# Side-chain changes in a minibinder against a DUF2604 domain-containing protein

The binder covered a surface of the DUF2604 domain-containing protein made up of one face of a helix, a neighbouring strand and the loops around them. An 88-residue minibinder, it met this surface with its first and third helices.

Target sequence: MKKPDKTSPEATAHATGSKNKVTLTIVVNGEPVSVEANLNAPLNTVITKALAESGNVGQPPENWELKDEAGNVLDASKKIGDLGLASGVKLFLSLKAGAAG

Starting binder sequence: SKFSKKEEEKELKLFNKYFDIIFQRFVYYQRKIKQSSGKEMEKLVKDFEKEAEKLIKKISYKDYKEELEDYMRINLRRLRKLVKKKNN

The predicted pose of the binder on its target:
């Protein structure tokens, strides 16, 4: 199993890096993916990137929701920086109730 | 960047719109590549890149522009892997 996500994007591009970036671990159907996002961007960009990284293209991003470890649904329209999410935080991505492929 | 609150809100709406469009175009090109072969697959990857770049150029706010570029690169990697897998 190769581990390019932990060493490639941040190690090569951002050693001297942007201060407005955060890296989040997004669990999609039990599989973690690493997503780098800009704190000034809305959280829904994380949903879209995580779906891309995990190969999930059957449902549009608006049918998915992000939850924290406590199970609280996060407001995906908010800026990531306004949610207080630290680098390395783990969030859980799943289809909303009633969404069907 | 020296964007006013009103200007940033306008850029955010464009960003959200273009992020959604790039997602939809990725799905389209992924399907087209699955249905094609040979040099046509490589042309389809380049067409996706060109379409995404045209949208990205319309974003002035640096943070959002960089996010779209990153998203485009993620999707390009996915399309190139698909081409490589099909060429095997």
């Amino acid at each position: 199993m190769k581990k390019p996500d932990k060493t490639s994007p941040e190690a090569t591009a951002h050693a001297t890096g942007s201060k407005n970036k955060v890296t989040l671990t997004i669990v999609v159907n039990g599989e973690p993916v690493s997503v780098e996002a800009n704190l000034n961007a809305p959280l829904n960009t994380v949903i879209t990137k995580a779906l891309a990284e995990s190969g999930n293209v059957g449902q549009p991003p608006e049918n998915w929701e992000l939850k924290d470890e406590a199970g609280n649904v996060l407001d995906a329209s908010k800026k990531i920086g306004d949610l207080g999410l630290a680098s390395g935080v783990k969030l859980f991505l799943s289809l909303k109730a009633g969404a069907a492929g | 960047s020296k964007f006013s609150k009103k200007e940033e809100e306008k850029e955010l709406k464009l960003f959200n719109k273009y992020f959604d469009i790039i997602f939809q175009r990725f799905v389209y090109y992924q399907r087209k590549i699955k249905q094609s072969s040979g040099k046509e697959m490589e042309k389809l990857v380049k067409d996706f890149e060109k379409e995404a770049e045209k949208l990205i150029k319309k974003i002035s706010y640096k943070d959002y522009k960089e996010e779209l570029e990153d998203y485009m690169r993620i999707n390009l990697r996915r399309l190139r892997k698909l081409v490589k897998k099909k060429n095997n």

All structures and binding effects were computed rather than measured and should be read as predictions. At each step, a script made one change to the incumbent, the best design up to that point.

## 1. Serine 4 to threonine

The serine 4 to threonine variant was predicted to keep roughly the affinity of the starting design. Neither side chain made a lasting target contact from this binder loop, so the extra methyl group probably had little to act on. Elsewhere, binder Arg78 came to rest against target Ala52. The change was not kept.

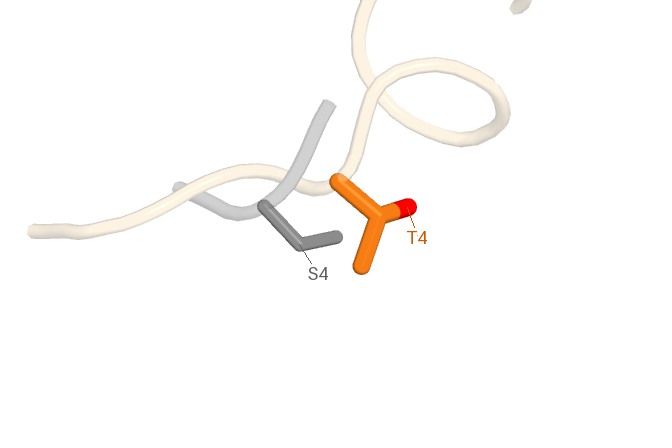
Serine 4 to threonine, with the old side chain in gray and the new in orange; target residues, otherwise blue, were too distant to be drawn. The close-ups each come from a single predicted structure, whose polar contacts are dashed; only those that persist from model to model count as bonds in the text.

## 2. Tyrosine 64 to serine

Introducing tyrosine 64 to serine greatly loosened the incumbent's predicted grip. From the third helix, the tyrosine had hydrogen-bonded to the backbone of target Asn40 and lain against target Ala41. The variant could not be placed reliably, and serine was probably too short to reach that loop. The starting design remained the incumbent.

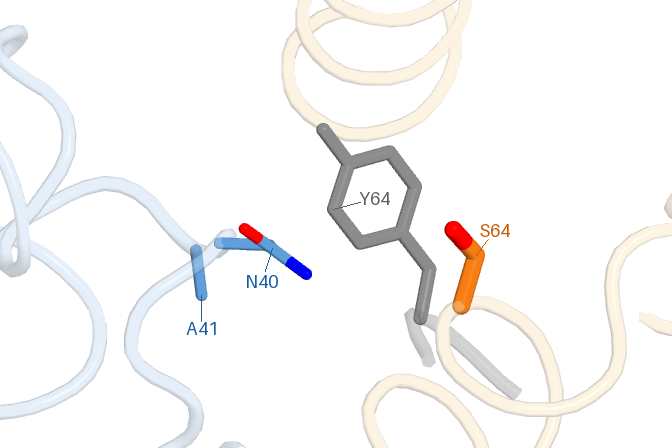
Tyrosine 64 to serine, with target Asn40 and Ala41.

## 3. Arginine 77 to histidine

Arginine 77 to histidine was evaluated, and the result was a looser predicted binder, which was set aside. The arginine, in the third helix, had formed a salt bridge with target Glu53. No dependable binding arrangement emerged for the variant, but histidine, being shorter and mostly uncharged at neutral pH, was unlikely to sustain that pairing.

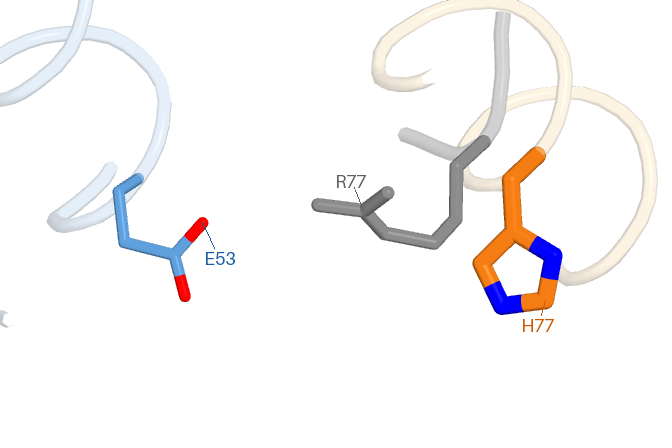
Arginine 77 to histidine, with target Glu53.

## 4. Glutamate 67 to histidine

For glutamate 67 to histidine, the computed consequence was much worse binding. This third-helix glutamate had touched Ala37 and Asn38 on the target strand, hydrogen-bonded to the Asn38 backbone and paired with Lys49 on the target helix. Histidine presumably could not replace a carboxylate linking strand and helix, although the variant's placement was uncertain. The change was discarded.

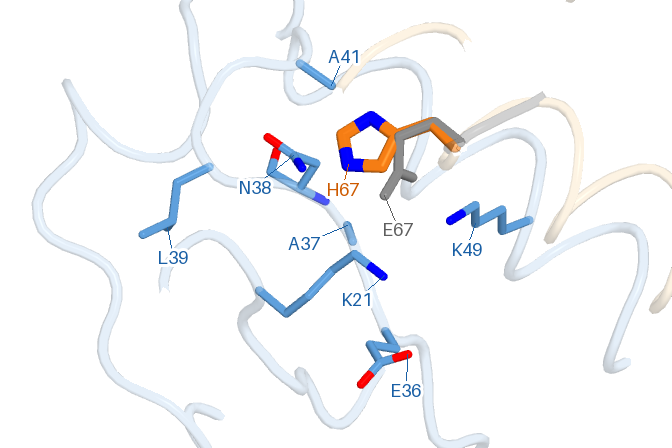
Glutamate 67 to histidine, overlaid on the earlier design's pose, with target residues including Ala37, Asn38 and Lys49.

## 5. Phenylalanine 23 to leucine

Modelled with the target, the phenylalanine 23 to leucine variant seemed about as strong a binder as the incumbent. The ring, on the first helix, had covered target Pro60 and Pro61. Leucine reached only Pro61, while binder Arg78 again met target Ala52. A smaller hydrophobic side chain apparently sufficed but offered no advantage, and the phenylalanine stayed.

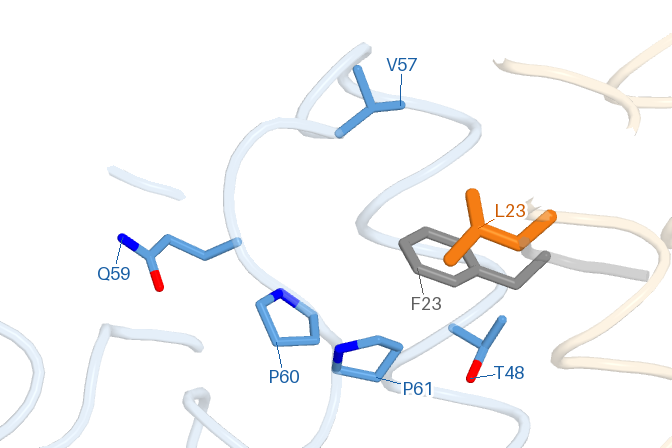
Phenylalanine 23 to leucine, with target residues including Val57, Pro60 and Pro61.

## 6. Glutamate 67 to glycine

The glutamate 67 to glycine variant was predicted to lose much of its affinity and was dropped. Its position on the target was unresolved. Glycine left no side chain to engage target Asn38 or Lys49, and its flexibility may also have destabilized the binder's third helix.

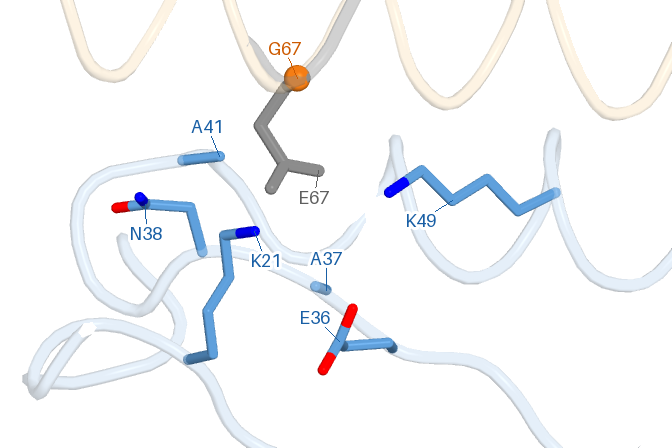
Glutamate 67 to glycine, overlaid on the earlier design's pose, with target residues including Ala37, Asn38 and Lys49.

## 7. Phenylalanine 15 to glutamine

Introducing phenylalanine 15 to glutamine greatly improved the incumbent's predicted grip. The first-helix phenylalanine had pressed against target Pro42 and Thr45, whereas glutamine only grazed these residues and Ala41. Binder Tyr71 and Arg78 both gained contact with target Ala52.

One possible reading was that a flexible, polar side chain suited this partly polar spot better than a bulky ring and let the binder settle, though the contacts alone did not explain so large an effect. The variant became the incumbent.

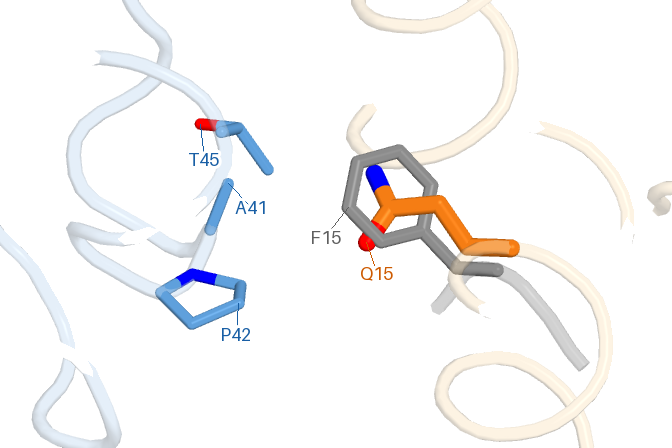
Phenylalanine 15 to glutamine, with target Ala41, Pro42 and Thr45.

## 8. Aspartate 20 to serine

Aspartate 20 to serine was evaluated, and the result was a tighter predicted binder. Neither residue engaged the target consistently from this first-helix position. Further along the helix, binder Phe23 settled onto target Pro60 and Pro61, and binder Phe26 onto target Val57, as they had in the starting design. Binder Arg78 left target Ala52. Any benefit of removing the charge thus appeared indirect. Ser20 was carried forward with Gln15.

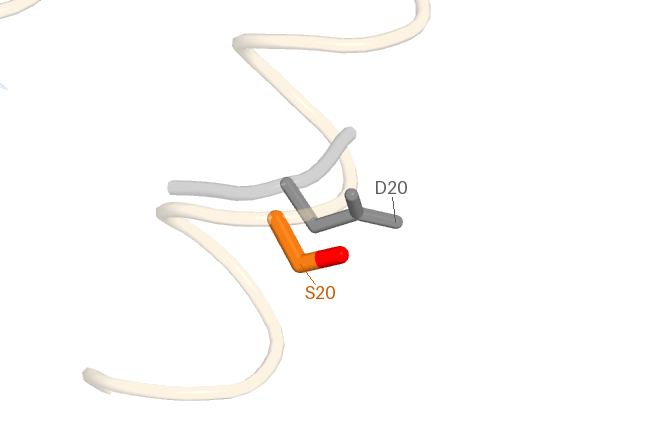
Aspartate 20 to serine, with no target residue near enough to be drawn.

## 9. Tyrosine 64 to lysine

For tyrosine 64 to lysine, the computed consequence was far weaker binding, and the incumbent stood. Its tyrosine rested on target Ala41, while the variant gave no trustworthy model of the complex. Lysine had the length that serine lacked, which suggested that the position needed a broad, uncharged ring as well as reach.

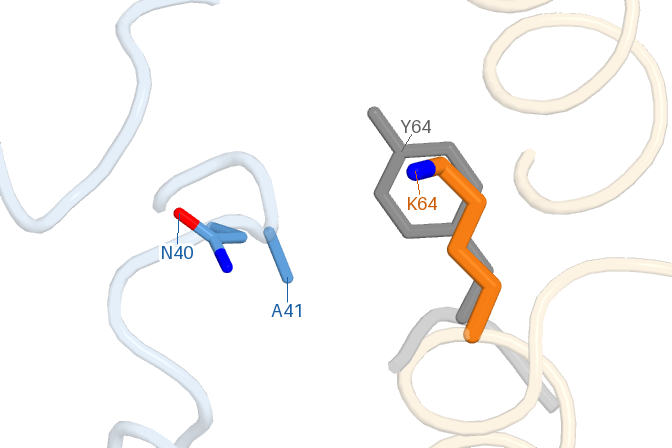
Tyrosine 64 to lysine, overlaid on the earlier design's pose, with target Asn40 and Ala41.

## 10. Tyrosine 61 to glycine

Modelled with the target, the tyrosine 61 to glycine variant seemed a much weaker binder and was rejected. The tyrosine, in a binder loop, had only brushed target Asn40, and glycine made no persistent contact. Binder Leu12 and Gln15 gained packing against target Ser77 and Pro42, respectively, and binder Asn16 hydrogen-bonded to target Asn44. These contacts did not account for the loss; glycine may have slackened the loop leading into the third helix.

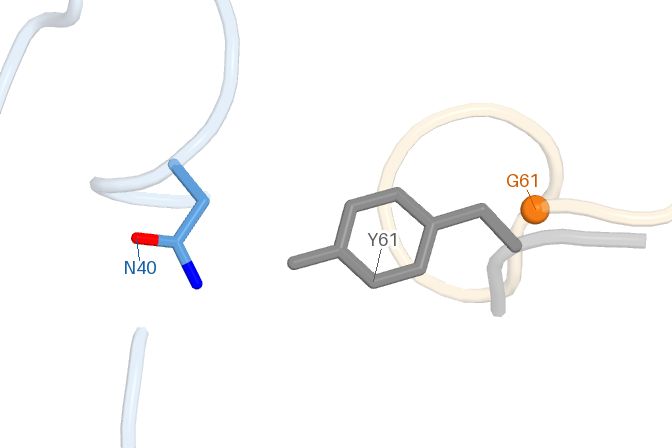
Tyrosine 61 to glycine, with target Asn40.

## 11. Aspartate 70 to glutamate

The aspartate 70 to glutamate variant was predicted to lose affinity. The third-helix aspartate had formed salt bridges with target Lys21 and Lys49. Glutamate held on to Lys49 but lost Lys21 and lay near the like charge of target Glu36. Binder Glu67 also lost its contact with target Ala37 and its hydrogen bond to the Asn38 backbone. The added methylene group seemed to misplace the charge, and the aspartate was retained.

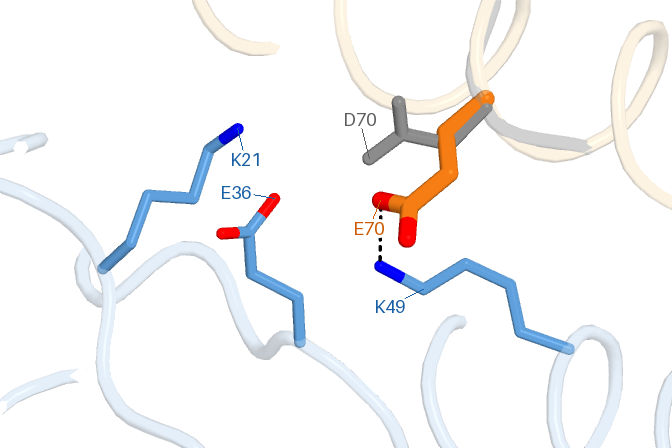
Aspartate 70 to glutamate, with target Lys21, Glu36 and Lys49.

## 12. Tyrosine 71 to glutamine

Introducing tyrosine 71 to glutamine loosened the incumbent's predicted grip. The third-helix ring had spread across Thr48, Lys49 and Ala52 of the target helix, where glutamine offered only a hydrogen bond to Thr48. Contacts with target Pro60, Val57 and Asn38 were lost elsewhere. New packing on target Pro42 and a salt bridge from binder Glu8 to target Lys79 apparently did not compensate. The change was not adopted.

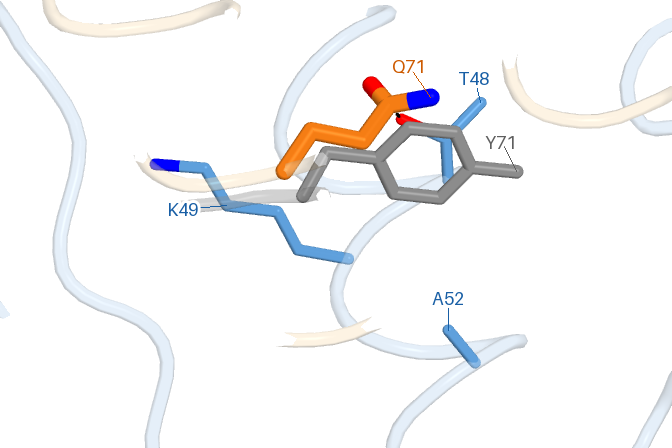
Tyrosine 71 to glutamine, with target Thr48, Lys49 and Ala52.

## 13. Tyrosine 64 to phenylalanine

Tyrosine 64 to phenylalanine was evaluated, and the result was a looser predicted binder, so the tyrosine stayed. The ring still lay on target Ala41. Among other shifts, binder Glu67 gained a hydrogen bond to target Thr45, and binder Phe23 left target Pro61.

The penalty was milder than with serine or lysine, suggesting that both ring and hydroxyl contributed. The hydroxyl's role remained unclear, because the starting design's hydrogen bond to target Asn40 was not seen in the incumbent.

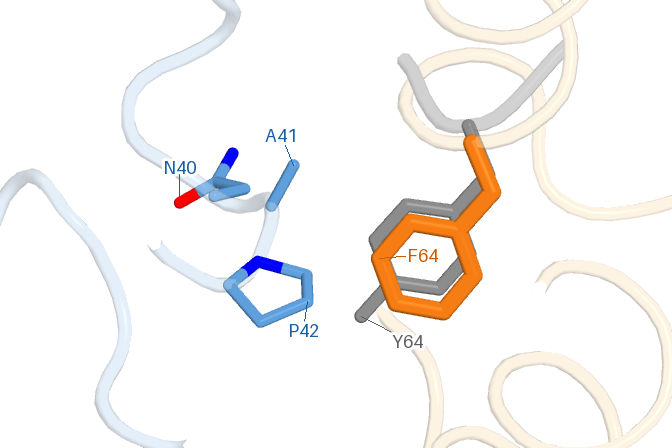
Tyrosine 64 to phenylalanine, with target Asn40, Ala41 and Pro42.

## 14. Glutamate 67 to phenylalanine

For glutamate 67 to phenylalanine, the computed consequence was a steep fall in binding, and the incumbent was unchanged. The glutamate had lain against target Ala37, Asn38 and Ala41 while bonding to the Asn38 backbone and Lys49. The variant could not be positioned with confidence. Together with histidine and glycine, it pointed to a need for the carboxylate, which nonpolar bulk could not meet.

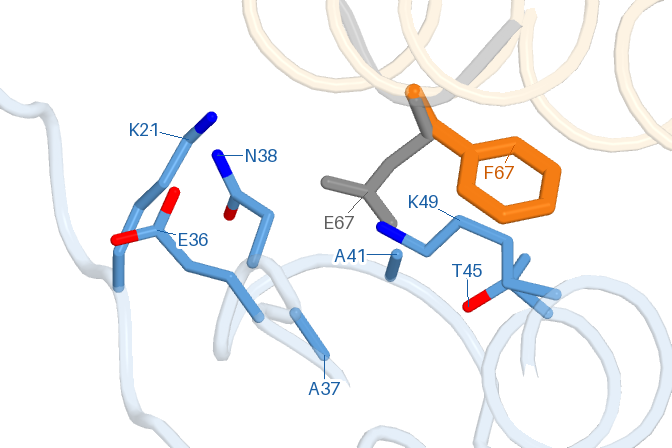
Glutamate 67 to phenylalanine, overlaid on the earlier design's pose, with target residues including Asn38, Ala41 and Lys49.

## 15. Phenylalanine 26 to methionine

Modelled with the target, the phenylalanine 26 to methionine variant seemed a stronger binder. Both side chains reached from the first helix to Val57 in a target loop. Binder Arg78 now lay against target Ala52 and Val57, although binder Glu67 lost touch with target Ala37. Flexible methionine may have fitted around the valine while leaving room for the arginine. The variant became the incumbent.

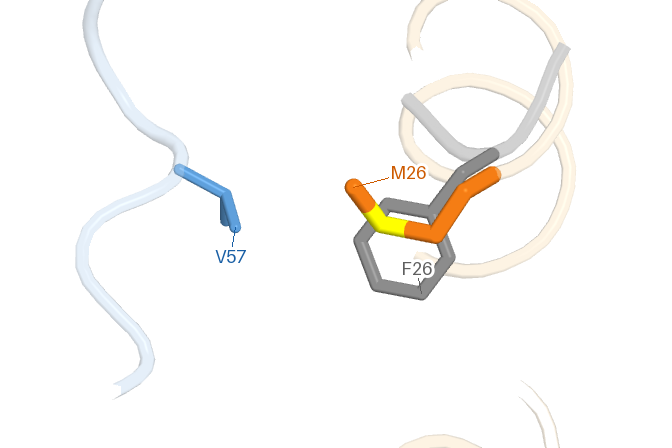
Phenylalanine 26 to methionine, with target Val57.

## 16. Asparagine 16 to valine

The asparagine 16 to valine variant was predicted to suffer a large loss of affinity and was not kept. The first-helix asparagine had merely skimmed target Pro42 and Asn44, and the variant's binding mode was uncertain, so the contacts gave little explanation. Valine, branched close to the backbone, may have suited neither the helix nor the polar surroundings.

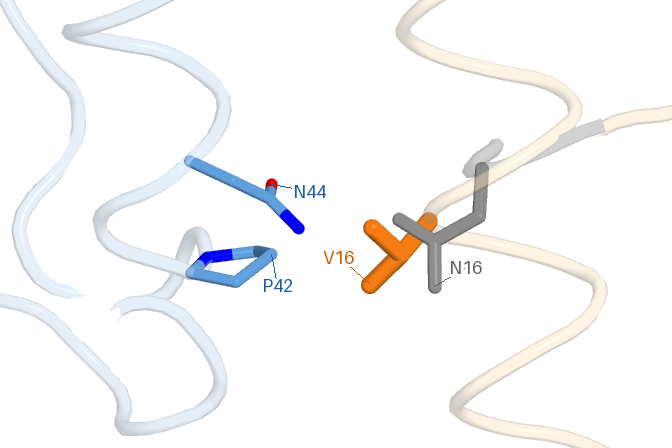
Asparagine 16 to valine, with target Pro42 and Asn44.

## Resulting design and the target's preferences

The best design combined phenylalanine 15 to glutamine, aspartate 20 to serine and phenylalanine 26 to methionine. Its interface was modelled with confidence, and it was predicted to bind far better than the starting design.

Final binder sequence: SKFSKKEEEKELKLQNKYFSIIFQRMVYYQRKIKQSSGKEMEKLVKDFEKEAEKLIKKISYKDYKEELEDYMRINLRRLRKLVKKKNN

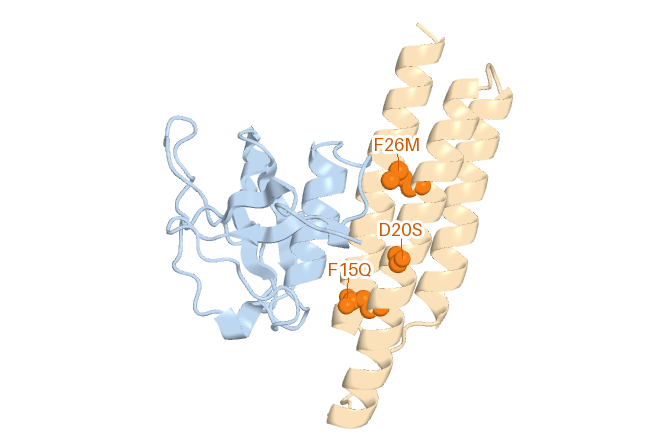
The final complex, with the target in pale blue, the binder in pale orange and the changed side chains Gln15, Ser20 and Met26 as orange spheres.

On the binder's third helix, the predictions favored precisely placed charges: Glu67 between the target's Asn38 backbone and Lys49, the short Asp70 beside target Lys49, and Arg77 opposite target Glu53. They also favored tyrosines at binder positions 64 and 71, covering target Ala41 and the target helix, respectively.

On the first helix, they favored glutamine over an aromatic ring at 15, serine over aspartate at 20, and hydrophobic side chains facing target Val57, Pro60 and Pro61, namely methionine at 26 and phenylalanine or leucine at 23. Binder Leu12, Phe19, Asp63, Ile74 and Arg78 also lined the interface but were never varied.

The predictions argued against removing the carboxylate at 67, lengthening the acid at 70, or replacing the tyrosines or Arg77. They also disfavored glycine at binder position 61 and valine at 16, where the original residues mattered despite scarcely meeting the target.